Client: The target is a bacterial GntR family regulatory protein, with this sequence: MAKQNTVFKDAYNRTLKLIEETDTLPSEPELGGLLSVSRTTVRAVLTRLGEVGLVAWDKRSKTVLRRPVENDYFPDEETNSLSEIIERSFMRRILAGGAQPGMQINELELAREIGIGTTSVREFLIRFSRFGLIEKRPNSHWVLKGFTREFALELTEVREMFELRSAAAFVHLAADHPAWAELKTVEAQHHALLAEIDTRYTEFSELDERFHLLVQKASSNRFIIDFYDIIAIVFHYHYQWNKTNARARNQRALEEHLDYISALFSRDPAAIQKACRQHLKSARETLLQSIQEPA

The starting minibinder is: SRSPRERALPFARLFMYILRNEDPRVARRYERVLRDFERNPDDSPDFVERFFDDTRRVLSELDRDSFAARLFEVAFEIILDL

Predicted structure:
């Protein structure tokens, strides 16, 4: 019963999909690799499939007994992608702990809590460690280095300086530069998302990243672009996992982006600076509100 | 608007986190440069430029192609241009 968590339900549904598409079932190690889940989770899935009469199995072979039907699946709202599950669990720990420097994260503990293999957790932590946010220690420990209100404040101040430089550079792109066509596409995507905000507000984080990366690329400076990787990680998790007023927050950000895009098309440096500063100030305020103050 | 010191200080503090991850030994030397910068309220461009010169001297031990070394040079250029 304690093993029927979100990870189990997601792995179960993905296994059903594999059976539906192929009429076969991979070996236990192969399935664990495909699903990025622990051997314990794979065995739980196979045990449940046997209980419902979908699979007959032993240690040597597995036979699919019938085709999955809709009622075999857990509802979508009970499942999430493995990546989202890890991200959610990790960010919950960070926020609950007040995001203090020196806070320890044990990868084995996190993997057990979620019900997944340590390889998936380690891969996530390695990506998140890029640019110094966390640091690997011996014995499957990681230490939070800078995810505090002070770190977030400093990060957003530097973001503003770098993005203003990149936005200013956008004005100087040749009229036939492909960035202008991409900006038009991004603008249309903002309008489309805004028109359907009530049902699509959760798509904002991907569009946000696409837009700001487009702006940073105008700098033609690889180090500004690489620095944006830190920004993208922090704001991706903020927008995806902070549910407080998410619809209204994301709607406001879309409107600010459209003002900023309009300023970029005007090629007016003063308008660009104003729109960029206004949006980045707003983004900083919402990020800081999501971070608990230190004790 | 913001003084040169006010622009540099957020980067200087952020850079400590980035440098500590990349090379802890160099980060310990940088910590002293950062503390001296934080303690002195001088906001003249000359003082800020000295901070960057002192930092560059500390960073001489890094691989010139390291992320920290390259980010430092971009930040220095941007902060002084403003």
């Amino acid at each position: 019963m304690a093993k029927q968590n979100t990870v189990f339900k997601d792995a179960y549904n993905r296994t059903l999909k594999l059976i539906e598409e192929t009429d076969t079932l991979p070996s236990e190690p192969e399935l664990g690799g495909l699903l990025s889940v622990s051997r314990t989770t794979v065995r739980a899935v196979l045990t449940r499939l046997g209980e419902v009469g979908l699979v007959a199995w032993d240690k040597r072979s597995k036979t699919v007994l019938r085709r999955p039907v809709e009622n075999d699946y857990f509802p979508d709202e009970e499942t999430n992608s493995l990546s989202e599950i890890i991200e959610r669990s990790f960010m919950r720990r960070i926020l609950a702990g007040g995001a203090q420097p020196g806070m320890q994260i044990n990868e084995l503990e996190l993997a057990r809590e979620i019900g997944i293999g340590t390889t998936s957790v380690r891969e996530f932590l390695i990506r998140f460690s890029r640019f110094g946010l966390i640091e690997k220690r011996p014995n499957s420990h990681w230490v939070l280095k800078g995810f505090t209100r002070e770190f977030a404040l400093e990060l957003t101040e530097v973001r503003e300086m770098f993005e203003l430089r990149s936005a200013a550079a956008f004005v100087h792109l040749a009229a036939d530069h492909p960035a202008w066509a991409e900006l038009k596409t991004v603008e249309a995507q903002h309008h489309a998302l805004l028109a359907e905000i009530d049902t699509r507000y959760t798509e904002f984080s991907e569009l946000d990243e696409r837009f700001h990366l487009l702006v940073q690329k105008a700098s033609s400076n690889r180090f500004i672009i690489d620095f944006y990787d830190i920004i993208a990680i922090v704001f991706h998790y903020h927008y995806q996992w902070n549910k407080t007023n998410a619809r209204a927050r994301n709607q406001r950000a879309l409107e600010e982006h459209l003002d900023y895009i309009s300023a970029l098309f005007s090629r007016d440096p003063a308008a660009i600076q104003k729109a960029c500063r206004q949006h980045l100030k707003s983004a900083r305020e919402t990020l800081l509100q999501s971070i608990q103050e230190p004790a | 608007s913001r003084s040169p010191r006010e622009r540099a200080l957020p980067f200087a503090r952020l850079f400590m986190y980035i440098l500590r991850n990349e090379d802890p030994r160099v980060a310990r030397r940088y910590e002293r440069v950062l503390r001296d910068f934080e303690r002195n309220p001088d906001d003249s461009p000359d003082f800020v430029e000295r901070f960057f010169d002192d930092t560059r001297r500390v960073l001489s031990e890094l691989d010139r192609d390291s992320f920290a070394a390259r980010l430092f040079e971009v930040a220095f250029e941007i902060i002084l241009d403003l």

Where do they meet?

Consultant: The site is mostly helical, with a hydrophobic patch including F131, F151, V158, M161, F162, F223 and F227, and charged residues such as E154, E157 and R165. The binder approaches mainly with helices 1 and 4. Here, residues numbered above 100 are the target's, and the rest are the binder's. All structures and binding outcomes are predictions, with no measurements behind them.

Client: Taking the start as the reference, what do I18→P and I78→V do?

Consultant: The mutant scores far above it and becomes the reference. P18 in helix 1 keeps isoleucine's contact with F131, while V78 in helix 4 still meets M161, F162 and R165. L14 and Y17 now reach F131 too, and L14 adds E154. Smaller side chains may let the helices settle closer, though neither mutation can be credited alone.

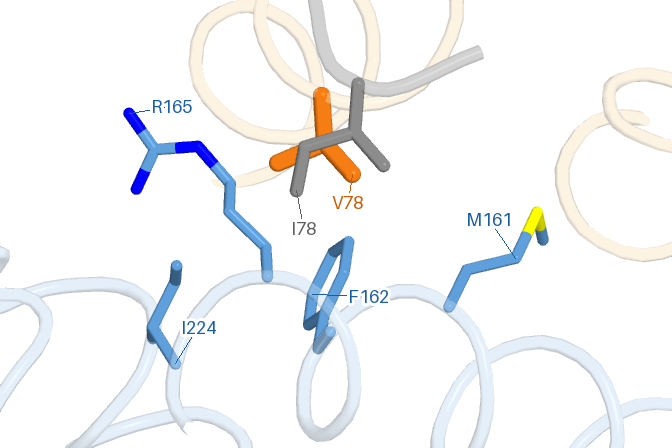
I78→V beside target M161, F162 and R165, with the old side chain gray, the new one orange and target residues blue. The close-ups each come from a single predicted structure, whose polar contacts are dashed; the discussion ignores those that don't recur across predictions.

Client: What about R7→K with Y17→R, both in helix 1?

Consultant: That comes out far ahead in the prediction, and the reference takes both. K7 lies against M161 as arginine did. R17 keeps tyrosine's contacts with F131 and F151, adding a hydrogen bond to the F131 backbone and a salt bridge with E154. Arginine plausibly suits this spot because its long stem can lie along rings while its tip finds polar partners.

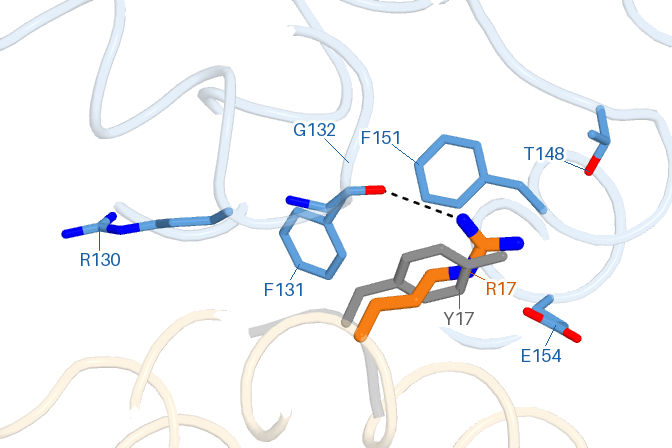
Y17→R with target F131, F151 and E154.

Client: And F11→Y with F67→L?

Consultant: It ranks far lower, with no reliable placement on the target. In the reference, F11 only grazes V158, while F67 in helix 4 rests against R130, F131 and F223. Leucine may cover those rings less well, or tyrosine's hydroxyl may be unwelcome.

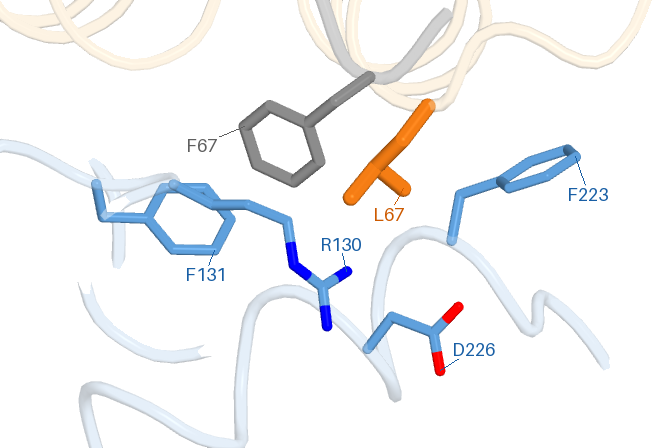
F67→L near target R130, F131 and F223.

Client: How do R70→M and V78→Y fare in helix 4?

Consultant: They are predicted to be very damaging, and the binding arrangement becomes uncertain. Methionine cannot reproduce R70's salt bridge with D226, and tyrosine may be too bulky for valine's place among M161, F162 and R165.

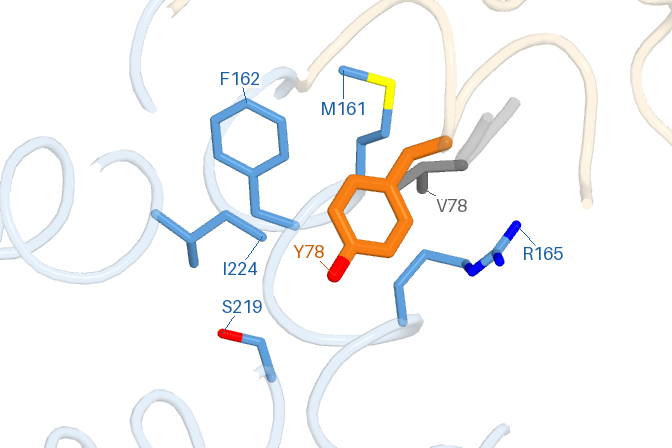
V78→Y beside target M161, F162 and R165.

Client: Suppose F11→Y is paired with L82→Q?

Consultant: This scores far below the reference, without a trustworthy pose. L82, at the chain's end, only brushes R165. Both mutants carrying Y11 fare badly, which casts suspicion on adding a hydroxyl near hydrophobic V158, without isolating it.

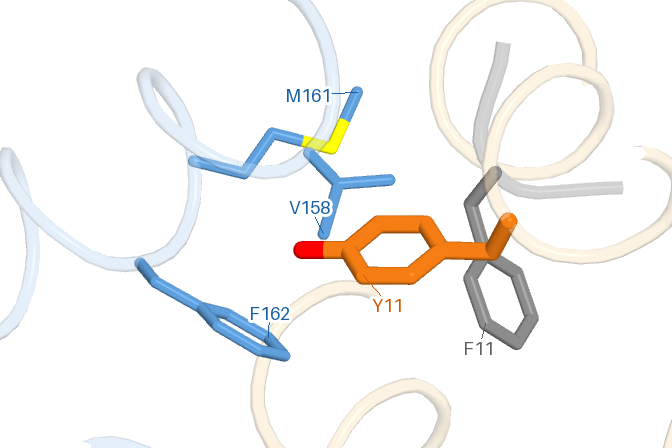
F11→Y with target V158, M161 and F162.

Client: What happens with R13→Q and E77→Q?

Consultant: The pair falls far behind in the prediction, and its position on the target is unresolved. R13 in helix 1 normally lies against E154, and E77 in helix 4 has a backbone hydrogen bond with R165. Each mutation removes a charge opposite to its neighbour's, so weaker attraction is a possible cause.

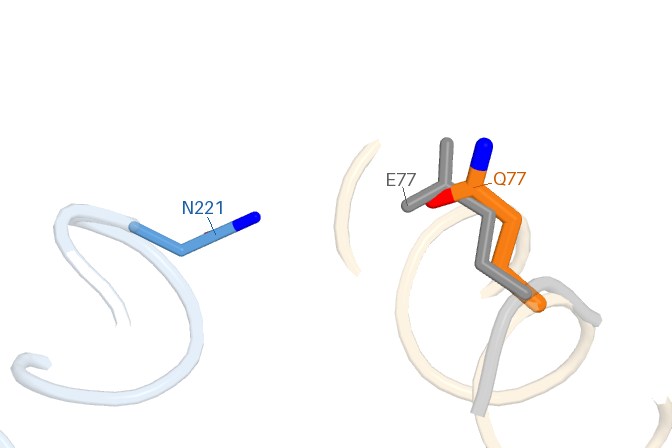
E77→Q near target N221.

Client: And R17→E with E77→I?

Consultant: That mutant ranks far lower. E17 still touches F131, but loses the backbone hydrogen bond, the F151 contact and the salt bridge, and probably repels E154. I77 makes only glancing contact with R165, without the earlier hydrogen bond.

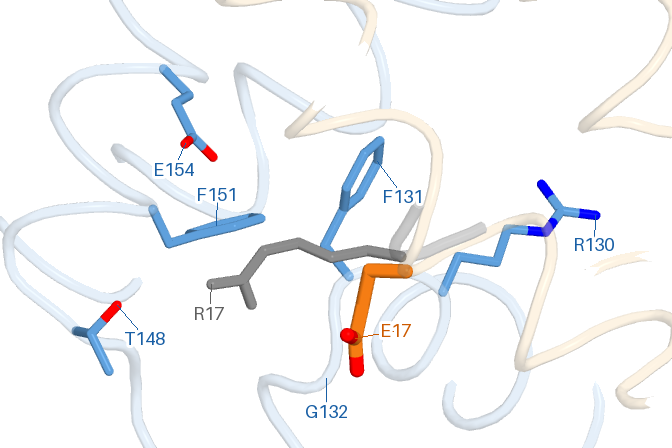
R17→E among target F131, F151 and E154.

Client: What does P18→I do alongside L82→Q?

Consultant: It scores far below the reference. I18 merely skims R130 and F131, and Q82 has no lasting target contact. L14 and R17 both lose their packing with F131, which suggests that proline helps seat helix 1 against that ring.

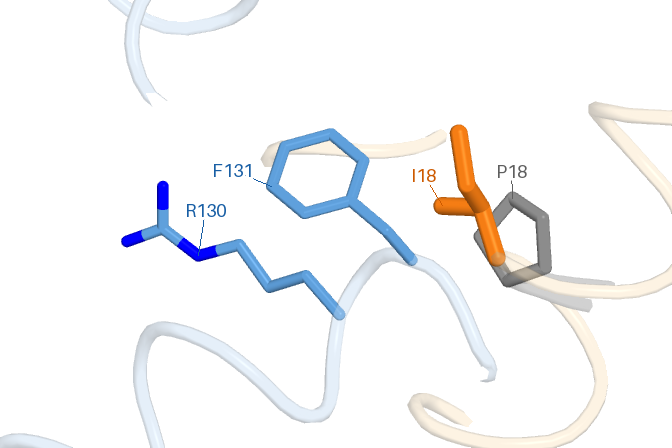
P18→I beside target R130 and F131.

Client: How about P10→I and F11→M in helix 1?

Consultant: They are predicted to be tolerated, ranking about level, so the reference stays. I10 adds E154 to proline's contact with E157, and M11 lightly touches V158 and M161. Elsewhere, F15 gains V158 and L14 gains F227, but F67 loses F223 and R70 loses its salt bridge. The gains and losses may cancel.

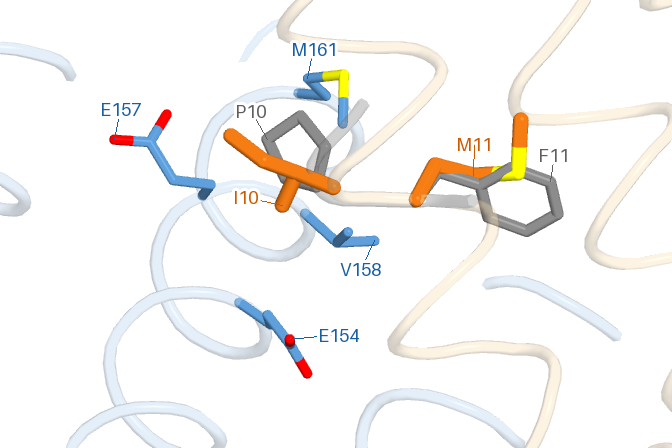
P10→I and F11→M with target E154, E157, V158 and M161.

Client: What about L14→H with L71→Q?

Consultant: The prediction puts it far behind, with no dependable pose. L14 in helix 1 sits among F131, F151, E154, L155 and V158, while L71 in helix 4 meets F162, F223 and F227. Burying polar groups in such oily surroundings probably costs hydration without supplying replacement hydrogen bonds.

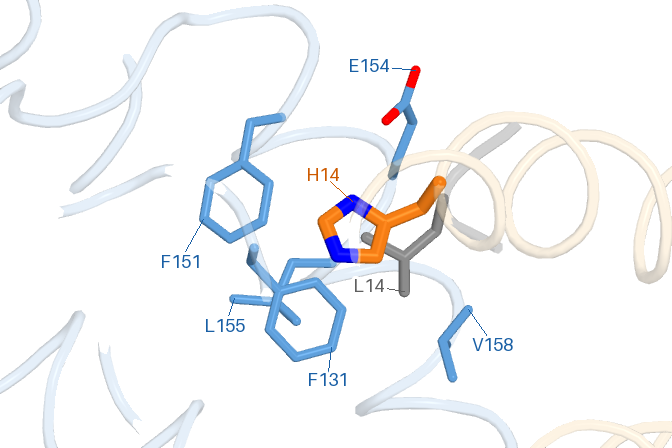
L14→H, laid onto the earlier design's pose, among target F131, F151, E154, L155 and V158.

Client: And R2→I with R70→A?

Consultant: These are predicted to be strongly damaging. I2, in the opening loop, makes no steady contact where arginine paired with E157. A70 still touches F223 but cannot pair with D226. Losing these salt bridges is a plausible cause, though their shares are unknown.

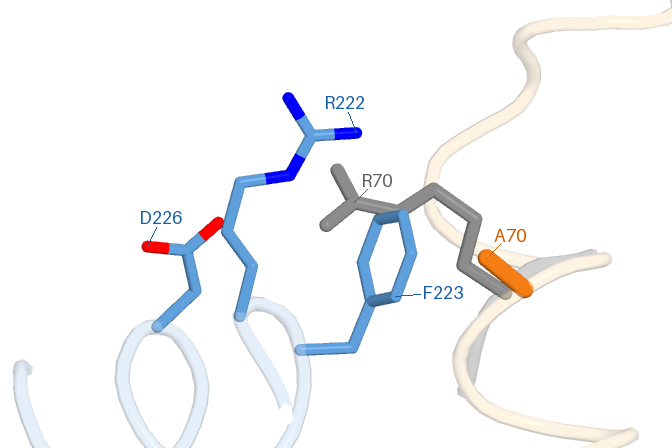
R70→A near target R222, F223 and D226.

Client: Where do R70→V and V78→L land?

Consultant: Far below the reference, and without a convincing placement. Valine at 70 has no charge to offer D226. Leucine at 78 is larger than valine and branches differently, so it may fit poorly by M161 and F162.

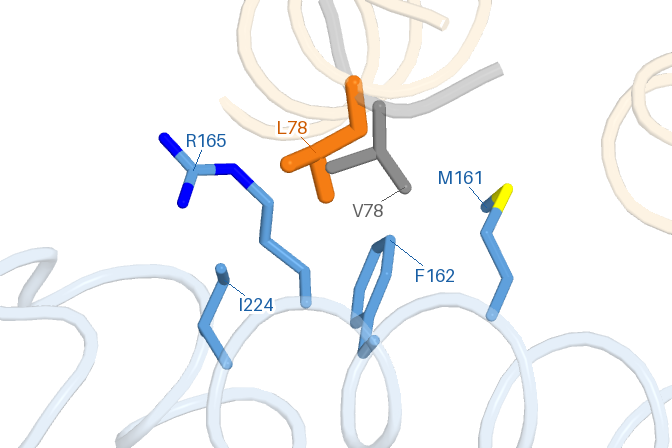
V78→L with target M161, F162 and R165.

Client: What comes of K7→L and I79→A?

Consultant: The mutant ranks far lower. L7 keeps lysine's contact with M161, but A79 in helix 4 seems too short to reach that residue as isoleucine did. P10 and F11 move against M161, while L71 loses F162 and R70 loses D226, suggesting an unfavorable shift of the interface.

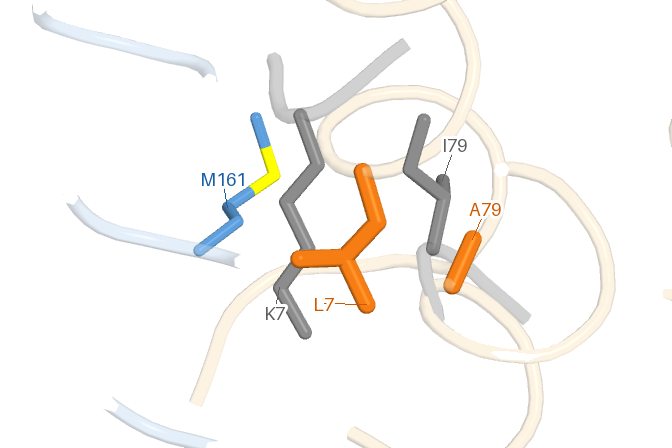
K7→L and I79→A around target M161.

Client: And R2→I with I79→L?

Consultant: It comes out far behind in the prediction. L79 retains the M161 contact, but I2 again forfeits the E157 salt bridge, and K7 slips off M161. A new salt bridge from D81 to R165 apparently does not compensate. Both mutants lacking R2 fare badly, though each has another mutation.

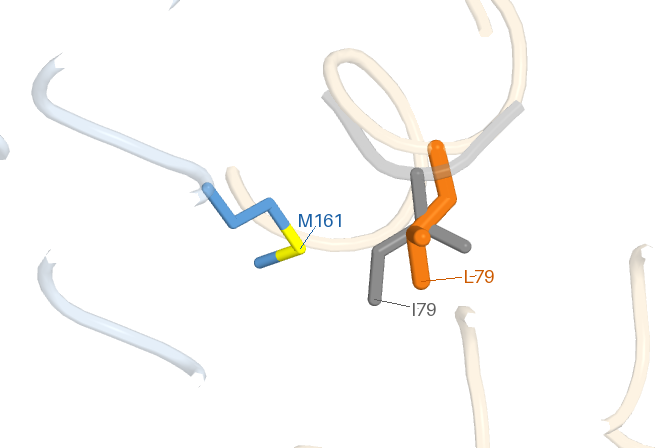
I79→L beside target M161.

Client: What do L71→F and L82→Q do?

Consultant: They are predicted to be advantageous and are carried into the reference. F71 keeps leucine's contacts with F162, F223 and F227 and also reaches F131 and V158, so the ring seems to fill this aromatic hollow better. Q82 makes no lasting contact, which makes F71 the likelier contributor. The gain comes despite losing the salt bridge from R17 to E154, A75's contact with F162 and E77's hydrogen bond.

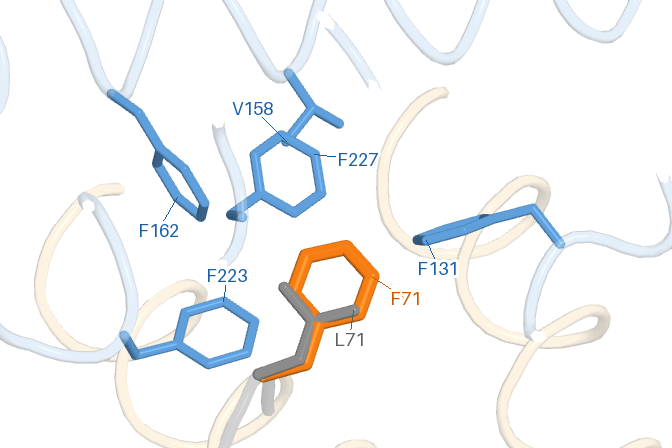
L71→F among target F131, V158, F162, F223 and F227.

Client: How does L14→F with F71→H compare?

Consultant: It scores far below the new reference. F14 trades F131 for F227. H71 hydrogen bonds to D226 but, of its hydrophobic partners, keeps only F223. R17 regains E154 yet lets go of F131. The new polar contacts seem a poor exchange for the lost packing.

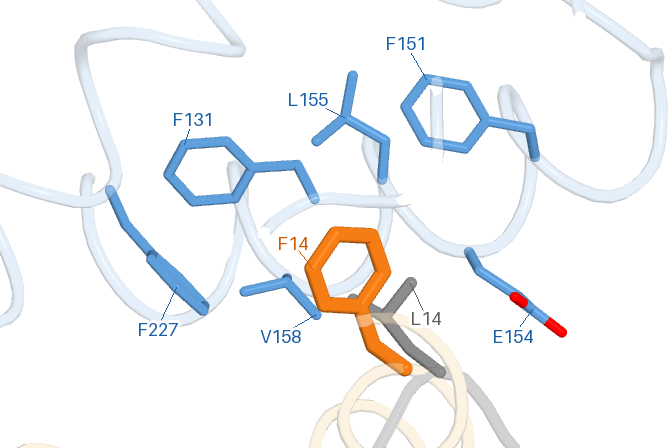
L14→F with target F131, F151, V158 and F227.

Client: And F71→Y with E77→K?

Consultant: That ranks far lower. Y71 holds F162, F223 and F227 but loses F131 and V158, perhaps because its hydroxyl fits badly there. Glutamate at 77 brushed R165 and N221, whereas lysine makes no steady contact and may be repelled by R165. R17 and D81 gain salt bridges, while R70 loses its own.

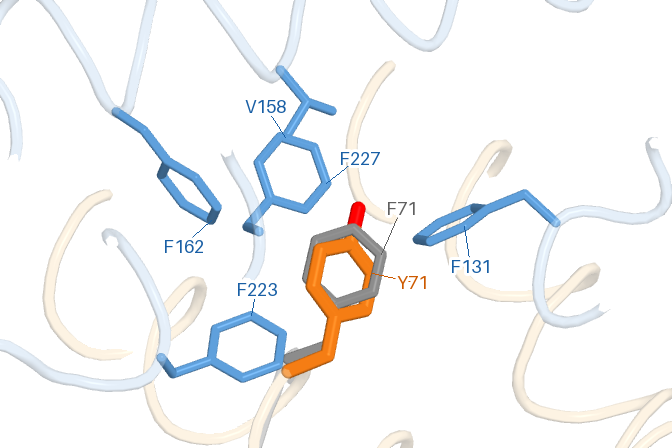
F71→Y among target F131, V158, F162, F223 and F227.

Client: Which design comes out best overall?

Consultant: The one carrying R7→K, Y17→R, I18→P, L71→F, I78→V and L82→Q. It ranks far above the start, and its predicted interface is confident.

Its sequence is: SRSPREKALPFARLFMRPLRNEDPRVARRYERVLRDFERNPDDSPDFVERFFDDTRRVLSELDRDSFAARFFEVAFEVILDQ

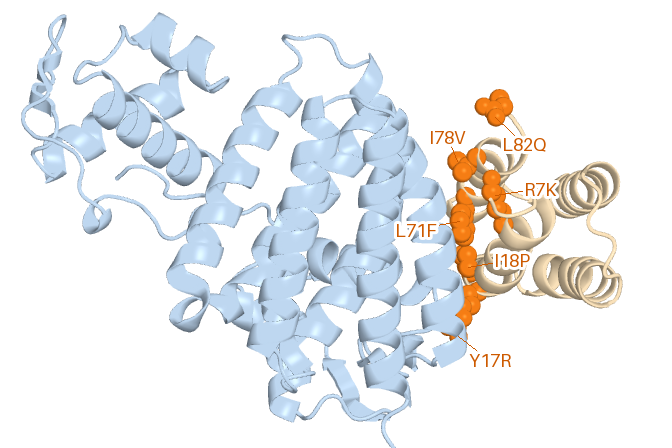
The whole final complex, with the target pale blue, the binder pale orange and side chains that differ from the start as orange spheres.

Client: So what does this target want from a binder?

Consultant: The predictions favor a hydrophobic centre, with leucine at 14 facing F151, L155 and V158, phenylalanine at 71 among F162, F223 and F227, and both reaching F131. F67, V74 and I79 extend that surface, with compact valine at 78. P18 and R17 also lie against F131, and arginine's hydrogen bond to its backbone survives in the best design, whereas the E154 salt bridge appears dispensable.

Around the centre, they favor arginines at 2 and 70 for E157 and D226, and keeping R13 and E77 near opposite charges. Positions 10 and 11 allow some hydrophobic variation, and 82 needs no target contact.

Since mutations come in pairs, blame for any single one is tentative. Still, the predictions argue against polar side chains at 14 and 71, tyrosine at 11, extra bulk at 78, alanine at 79, and removing or reversing the charges that complement the target.